Mutating a minibinder against a Flaviaesturariibacter aridisoli protein

The target is a gliding motility-associated C-terminal domain-containing protein from Flaviaesturariibacter aridisoli, possibly just one domain of it.

Target sequence: MEAPLPGQRLATQDVVSGRATELHARNLPNGRYSWTPATGLSNPFIWYPVATLSQQQEYRIQVSFASGCVTVDTLLVRVQKGDDIFVPTAFSPDGDGVNDLLKPITVGLTTFRYFRVYDQLGREVFATTAINQGWDGRYKGQPLRADTYIWVAEGRDSSGNIIRRNGQVVLMR

Starting binder, 67 residues: DSKTRRLPKKVKFKLGPKMAAVLEYNEDTKRWKVTIFENGKPVFEKEISEDDADDLYDSLDDFVRGR

Predicted complex (target, then binder):
Amino acid sequence: MEAPLPGQRLATQDVVSGRATELHARNLPNGRYSWTPATGLSNPFIWYPVATLSQQQEYRIQVSFASGCVTVDTLLVRVQKGDDIFVPTAFSPDGDGVNDLLKPITVGLTTFRYFRVYDQLGREVFATTAINQGWDGRYKGQPLRADTYIWVAEGRDSSGNIIRRNGQVVLMR
Amino acid sequence: DSKTRRLPKKVKFKLGPKMAAVLEYNEDTKRWKVTIFENGKPVFEKEISEDDADDLYDSLDDFVRGR
Repeated sequence: MEAPLPGQRLATQDVVSGRATELHARNLPNGRYSWTPATGLSNPFIWYPVATLSQQQEYRIQVSFASGCVTVDTLLVRVQKGDDIFVPTAFSPDGDGVNDLLKPITVGLTTFRYFRVYDQLGREVFATTAINQGWDGRYKGQPLRADTYIWVAEGRDSSGNIIRRNGQVVLMR
Repeated sequence: DSKTRRLPKKVKFKLGPKMAAVLEYNEDTKRWKVTIFENGKPVFEKEISEDDADDLYDSLDDFVRGR
């Protein structure tokens, strides 16, 4: 088909911030591609470049043909935060039914792998592979003192990427 | 799809002296949003589905209720 096609506003594509994601222009046979700007693209001269972006980006996708015809599509790429793990920065395991258990808070993860807590000397004081099991601030049945502890958590997002986080938590009494 | 439970349209959970989460329904997009605050600043914002909002509400509520 040698006749020029009208340019289109392509459906908005969503990507996760900082994650390499394949974008798709229209596949127009015998077309030569040029994406502008080239920001974040692995190859701005193909119809399916890989993008790595941290901010929303509008692209113009010029497709040129041997006939001399040119078509320009536009594409908005929105950038979303990926799935993540958060852990409360403090808890008070005093048995009053408020903030008594420490667990990770996951946003969108498909797989939880572990949550582990360490004291300031590096001793592992709690570990679980079950998302519903929380730390009550005890080690071998004994309540630990008020202090800052270190945690590590890991899971996988819906694409199978490993999400690993660490941080500190204050045990309050 | 919700199981007849209605979430509050906006709710805040304290996750520590300097950490909070806000779960809020956006009337314009018909989507839920979670915002994580640290030291009073938003450090994470994400639009999420109603199902994900249900799960997240339960996780946050469990922390507040000591479960």

The site spans the target's Lys81 to Phe91 and Gly97 to Gly108. It is mostly loop, with Asp84, Phe86 and Ile105 to Val107 in strands. All structures and binding effects here come from computation, not experiment. Each design mutates one binder residue in the baseline, the best design so far, and is compared with that baseline.

1. What happens when aspartate 55, in the binder's helix, is mutated to asparagine? Result: Predicted binding is weaker. Neither residue keeps a steady contact with the target, so the interface does not explain the cost of removing this negative charge.

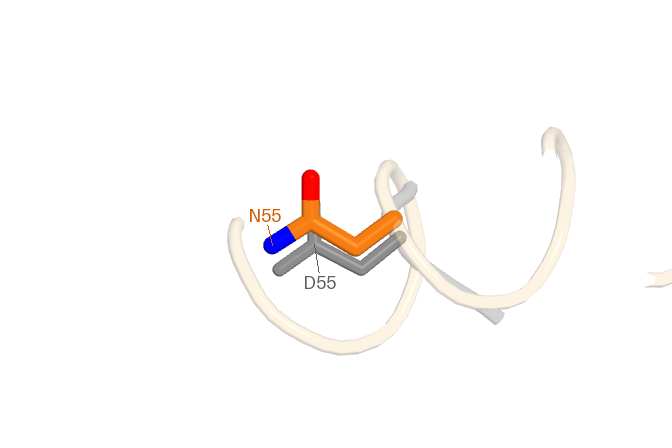
Aspartate 55 to asparagine, with the old side chain gray and the new one orange; target residues, blue in the close-ups, are too distant to appear here. Each close-up shows one of several predicted models, with close polar atoms joined by dashes; the text follows the consensus of the predictions, so the two can differ.

2. How does leucine 56 to glycine, also in the helix, fare? Result: Predicted binding is much weaker. Leu56 rests against the target's Val107, whereas the mutant cannot be placed reliably. Glycine probably both removes a hydrophobic contact and loosens the helix.

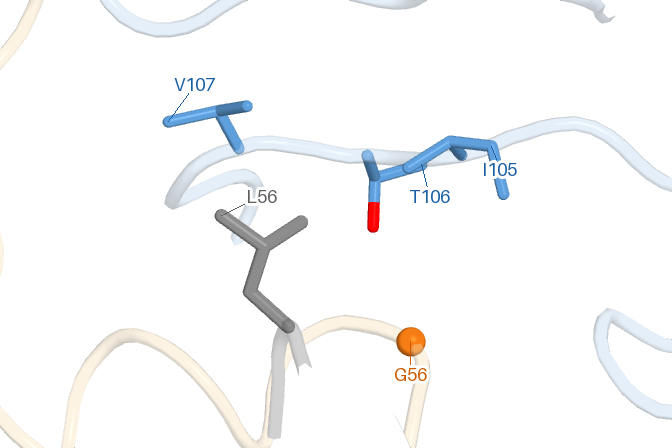
Leucine 56 to glycine, overlaid on the baseline pose, beside the target's Ile105, Thr106 and Val107.

3. What does isoleucine 36 to valine do in the third strand? Result: It makes predicted binding weaker. Both residues meet the target's Phe86, but the binder's Met19 loses contact with the target's Pro88. Being one carbon shorter, valine may support the surrounding hydrophobic packing less well.

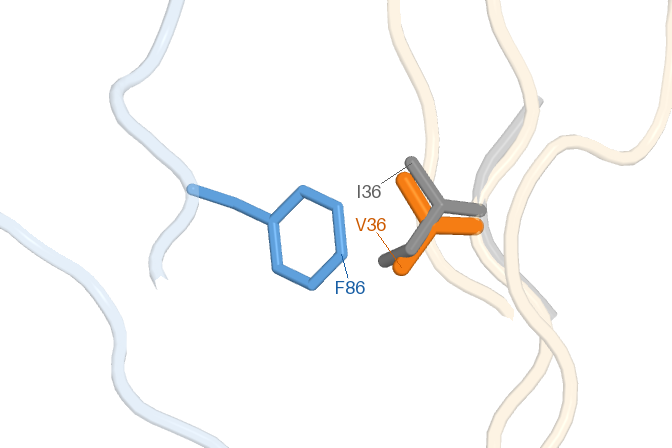
Isoleucine 36 to valine, with the target's Phe86.

4. What follows from phenylalanine 63 to tryptophan, late in the helix? Result: Predicted binding becomes far weaker. Phe63 nestles against the target's Pro88, Phe91 and Asn99, and its backbone hydrogen-bonds to Asn99. With tryptophan, the binder's position is uncertain, suggesting that the larger ring system fits this space poorly.

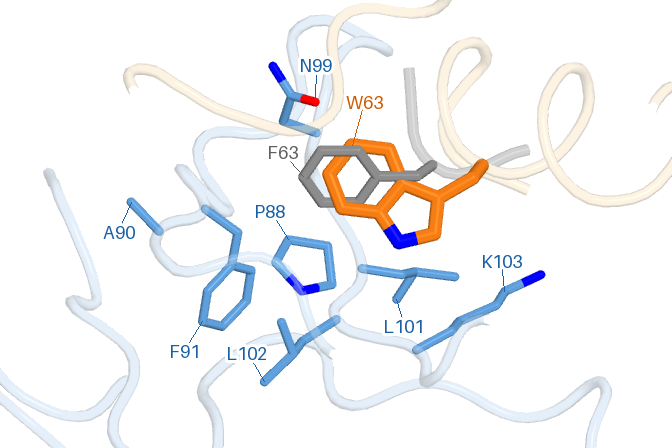
Phenylalanine 63 to tryptophan, among target residues including Pro88, Phe91 and Asn99.

5. And phenylalanine 63 to methionine? Result: Again, predicted binding is much weaker. Met63 keeps the target's Pro88 but trades Phe91 and Asn99, hydrogen bonds included, for Lys103 and Ile105. The binder's Leu15 also loses its backbone pairing with the target's Thr89, and the binder's Met19 leaves Phe86 and Thr89. Both substitutions suggest that phenylalanine's shape matters beyond simple hydrophobicity.

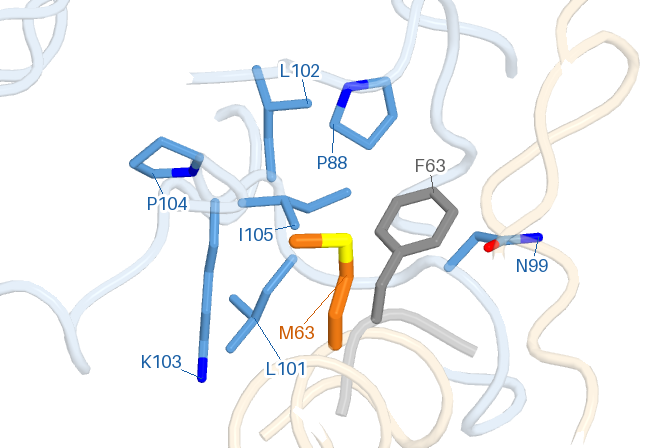
Phenylalanine 63 to methionine, near the target's Pro88, Asn99, Lys103 and Ile105.

6. What comes of glycine 66 to histidine, in the binder's tail? Result: Far weaker binding is predicted. Gly66 only grazes the target loop from Gly97 to Leu101, and no dependable complex emerges with histidine. A ring may crowd that loop, or the tail may need backbone angles that glycine adopts most easily.

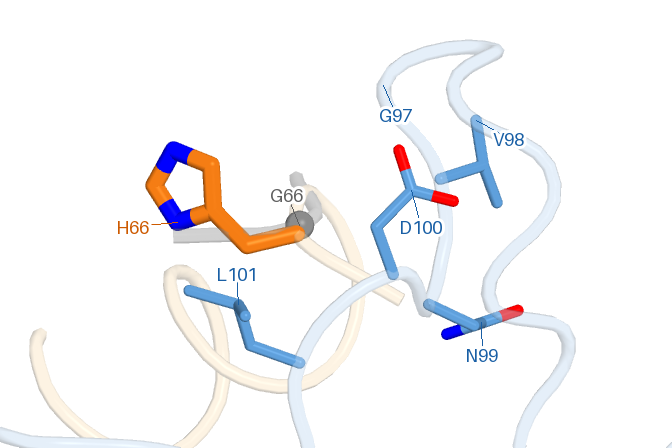
Glycine 66 to histidine, overlaid on the baseline pose, alongside the target's Gly97 to Leu101.

7. How does the fourth strand respond to lysine 46 to methionine? Result: Predicted binding is much weaker. Lys46 forms a salt bridge with the target's Asp83. Methionine is similarly long but uncharged, and the mutant's placement is doubtful, so the charge pair probably helps position the binder.

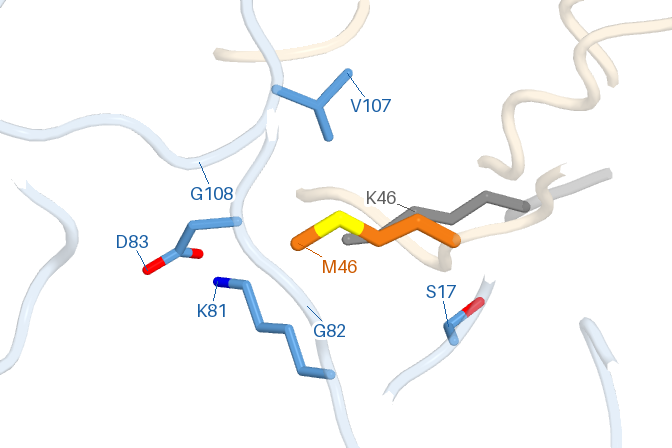
Lysine 46 to methionine, near target residues including Lys81, Gly82 and Asp83.

8. What about arginine 67 to histidine, at the binder's C-terminus? Result: This makes predicted binding far weaker. Arg67 hydrogen-bonds through its backbone to the target's Lys103; the mutant has no trustworthy bound arrangement. Histidine has the same backbone atoms, so that bond alone does not explain the outcome, though arginine's reach or charge may matter.

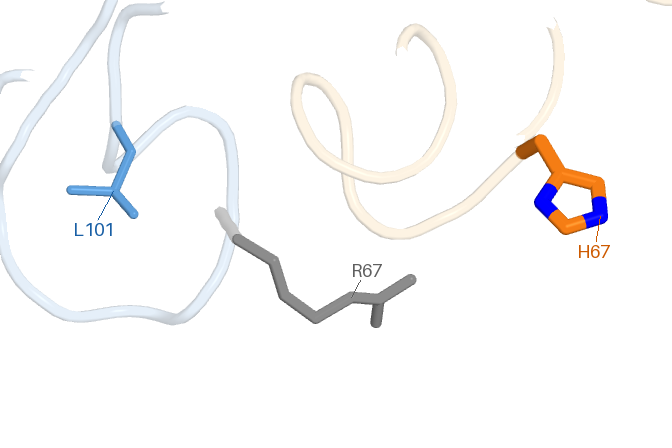
Arginine 67 to histidine, overlaid on the baseline pose, with the target's Leu101.

9. What is the effect of lysine 14 to alanine, in the first strand? Result: Predicted binding is stronger, and this design becomes the baseline. Neither residue steadily touches the target, and the binder's Met19 loses contact with the target's Val87 and Pro88. The contacts do not account for the gain, which may be indirect.

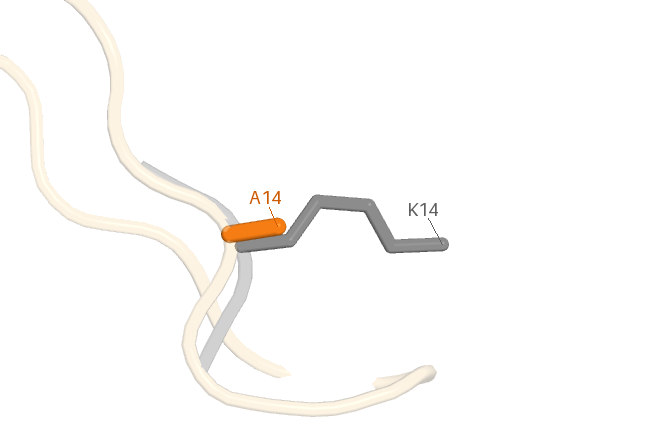
Lysine 14 to alanine, with no target residue close enough to draw.

10. Where does alanine 14 to glutamine lead? Result: Predicted binding is weaker, so alanine stays. Glutamine makes no lasting target contact either. Since alanine outperforms both a charged and a neutral long side chain, small size may help here, though the reason is unclear.

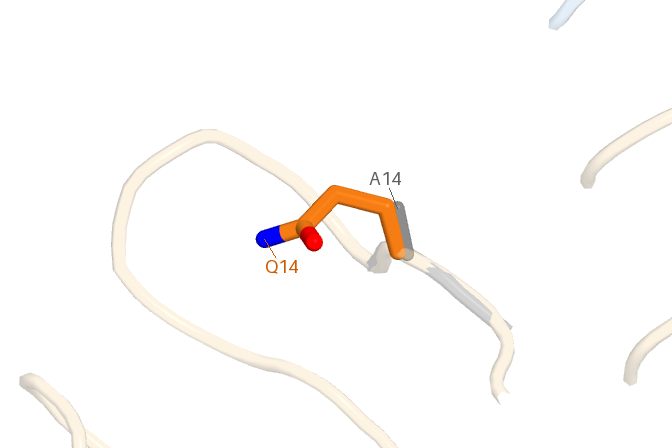
Alanine 14 to glutamine, with no target residue in range.

11. How does serine 59 to glutamine, in the helix, turn out? Result: Stronger binding is predicted, and the mutation joins Ala14 in the baseline. Ser59 just brushes the target's Ile105. Gln59 lies against Ile105 and hydrogen-bonds to Thr106, including its backbone. The longer side chain apparently carries its amide to a target strand that serine cannot properly reach.

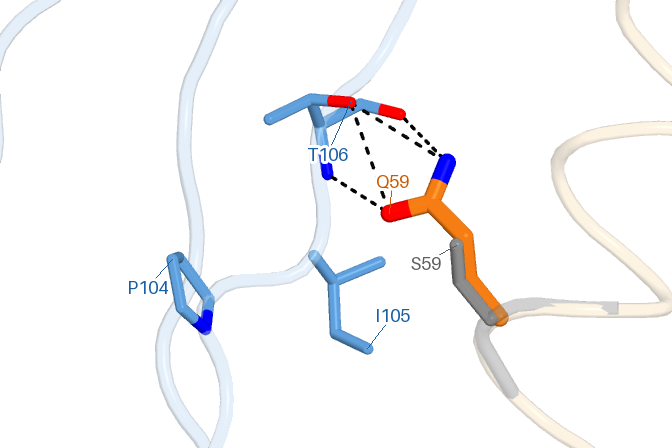
Serine 59 to glutamine, with the target's Pro104, Ile105 and Thr106.

12. What does lysine 18 to methionine do in the loop after the first strand? Result: Predicted binding is about the same, and the baseline stands. Lys18 skims the target's Thr89, while Met18 has no steady contact. The binder's neighboring Met19 regains the target's Phe86, Val87 and Pro88, without evident benefit.

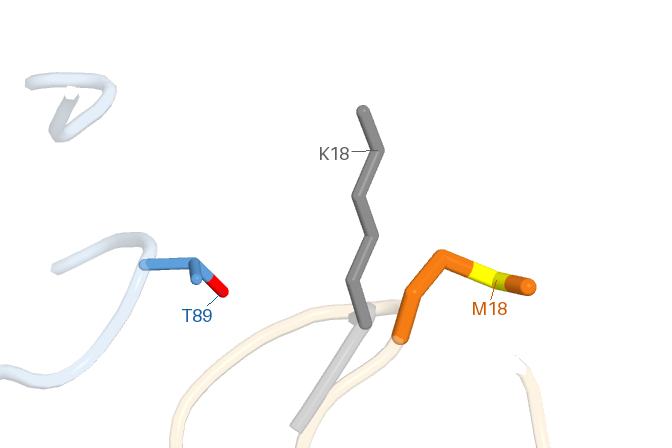
Lysine 18 to methionine, near the target's Thr89.

13. What happens with glutamine 59 to phenylalanine? Result: Predicted binding is far weaker. Gln59 combines contact with the target's Ile105 and hydrogen bonds to Thr106, but the mutant finds no convincing position. A phenyl ring cannot make those bonds and may be too bulky, which would also explain why the small, polar serine is tolerated.

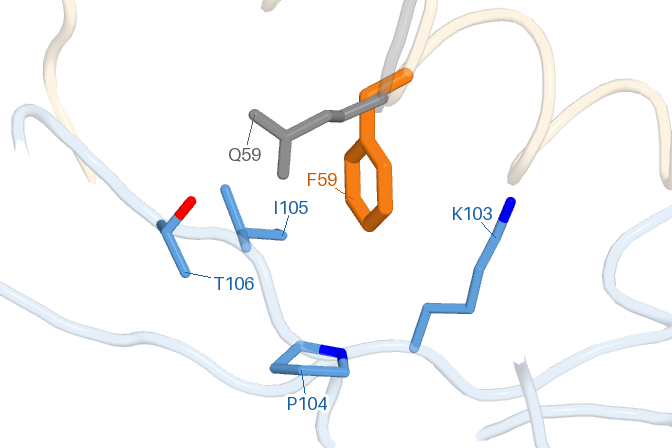
Glutamine 59 to phenylalanine, beside the target's Lys103 to Thr106.

14. How does lysine 18 to tyrosine compare? Result: Predicted binding is essentially unchanged, and lysine is kept. Like lysine, tyrosine makes only glancing contact with the target's Thr89, so its ring seems neither to help nor to obstruct.

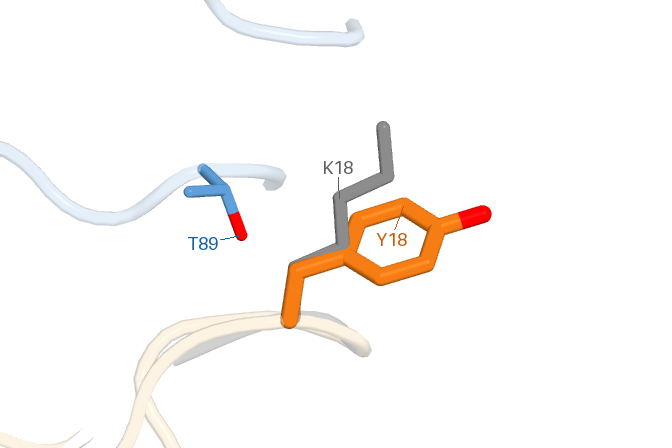
Lysine 18 to tyrosine, near the target's Thr89.

15. And lysine 18 to threonine? Result: Predicted binding holds level, leaving the baseline in place. Thr18 turns a marginal contact with the target's Thr89 into a hydrogen bond. At the interface's edge, such a bond may merely replace one with water.

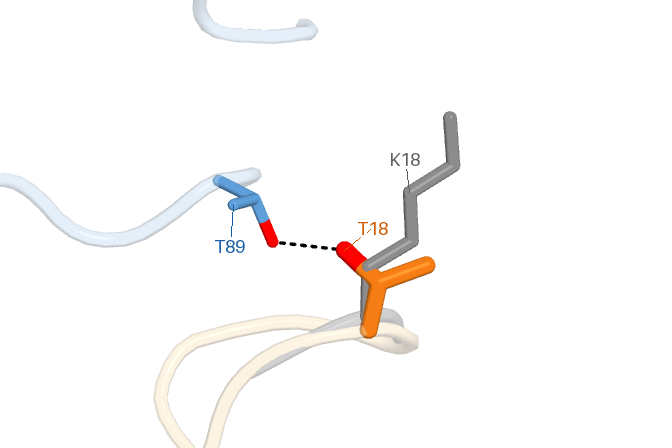
Lysine 18 to threonine, next to the target's Thr89.

16. What follows from leucine 15 to threonine, in the first strand? Result: Much weaker binding is predicted. Leu15 sits against the target's Pro88 while its backbone hydrogen-bonds to Thr89. With threonine, the binder's placement is unresolved. The shorter, more polar side chain probably gives up the hydrophobic contact that holds those bonds in register.

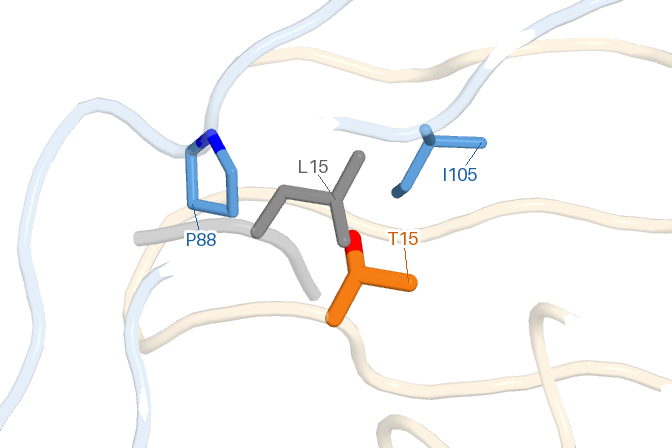
Leucine 15 to threonine, with the target's Pro88 and Ile105.

17. What does methionine 19 to leucine do in the second strand? Result: Predicted binding is much the same, so methionine remains. Both residues lean on the target's Thr89, and either hydrophobic side chain appears adequate.

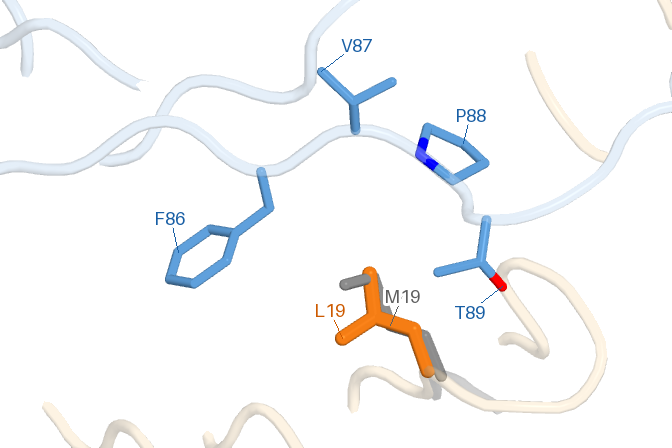
Methionine 19 to leucine, near the target's Phe86 to Thr89.

The best design overall is design 11, carrying lysine 14 to alanine and serine 59 to glutamine. Its predicted binding is much stronger than the starting binder's, and its interface is modelled with confidence.

Final binder: DSKTRRLPKKVKFALGPKMAAVLEYNEDTKRWKVTIFENGKPVFEKEISEDDADDLYDQLDDFVRGR

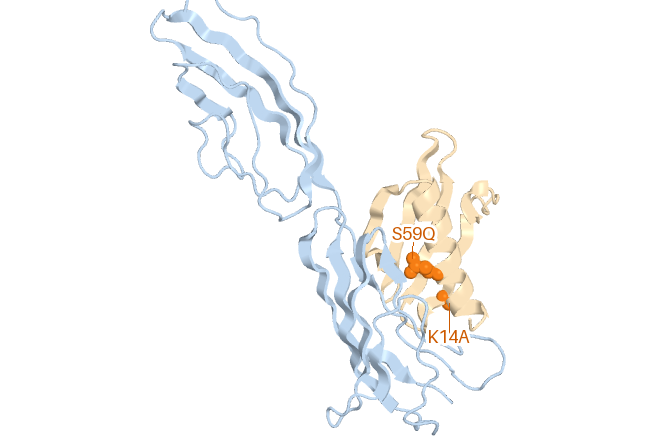
The final complex, with the target pale blue, the binder pale orange and the mutated side chains Ala14 and Gln59 as orange spheres.

What does this target want from a binder? The predictions favor well-fitted hydrophobic side chains: the binder's Leu15 on the target's Pro88, Ile36 on Phe86, Leu56 on Val107, and Phe63 among Pro88, Phe91 and Asn99. The binder's Phe44 and Leu60 also cover the target's strands, though neither is tested by mutation.

Around that core, the predictions favor a positive charge at binder position 46 for the target's Asp83, and glutamine at 59 for Ile105 and Thr106. The backbones of binder residues 15, 63, 64 and 67 add hydrogen bonds to the target's Thr89, Asn99 and Lys103. Alanine is preferred at binder position 14 and aspartate at 55, for reasons the contacts leave open. Position 18 accepts varied side chains, and 19 takes methionine or leucine.

The predictions argue against shrinking the binder's hydrophobic residues at 15, 36 and 56, replacing Phe63 with tryptophan or methionine, removing the charge at 46, or putting phenylalanine at 59 or histidine at 66 or 67.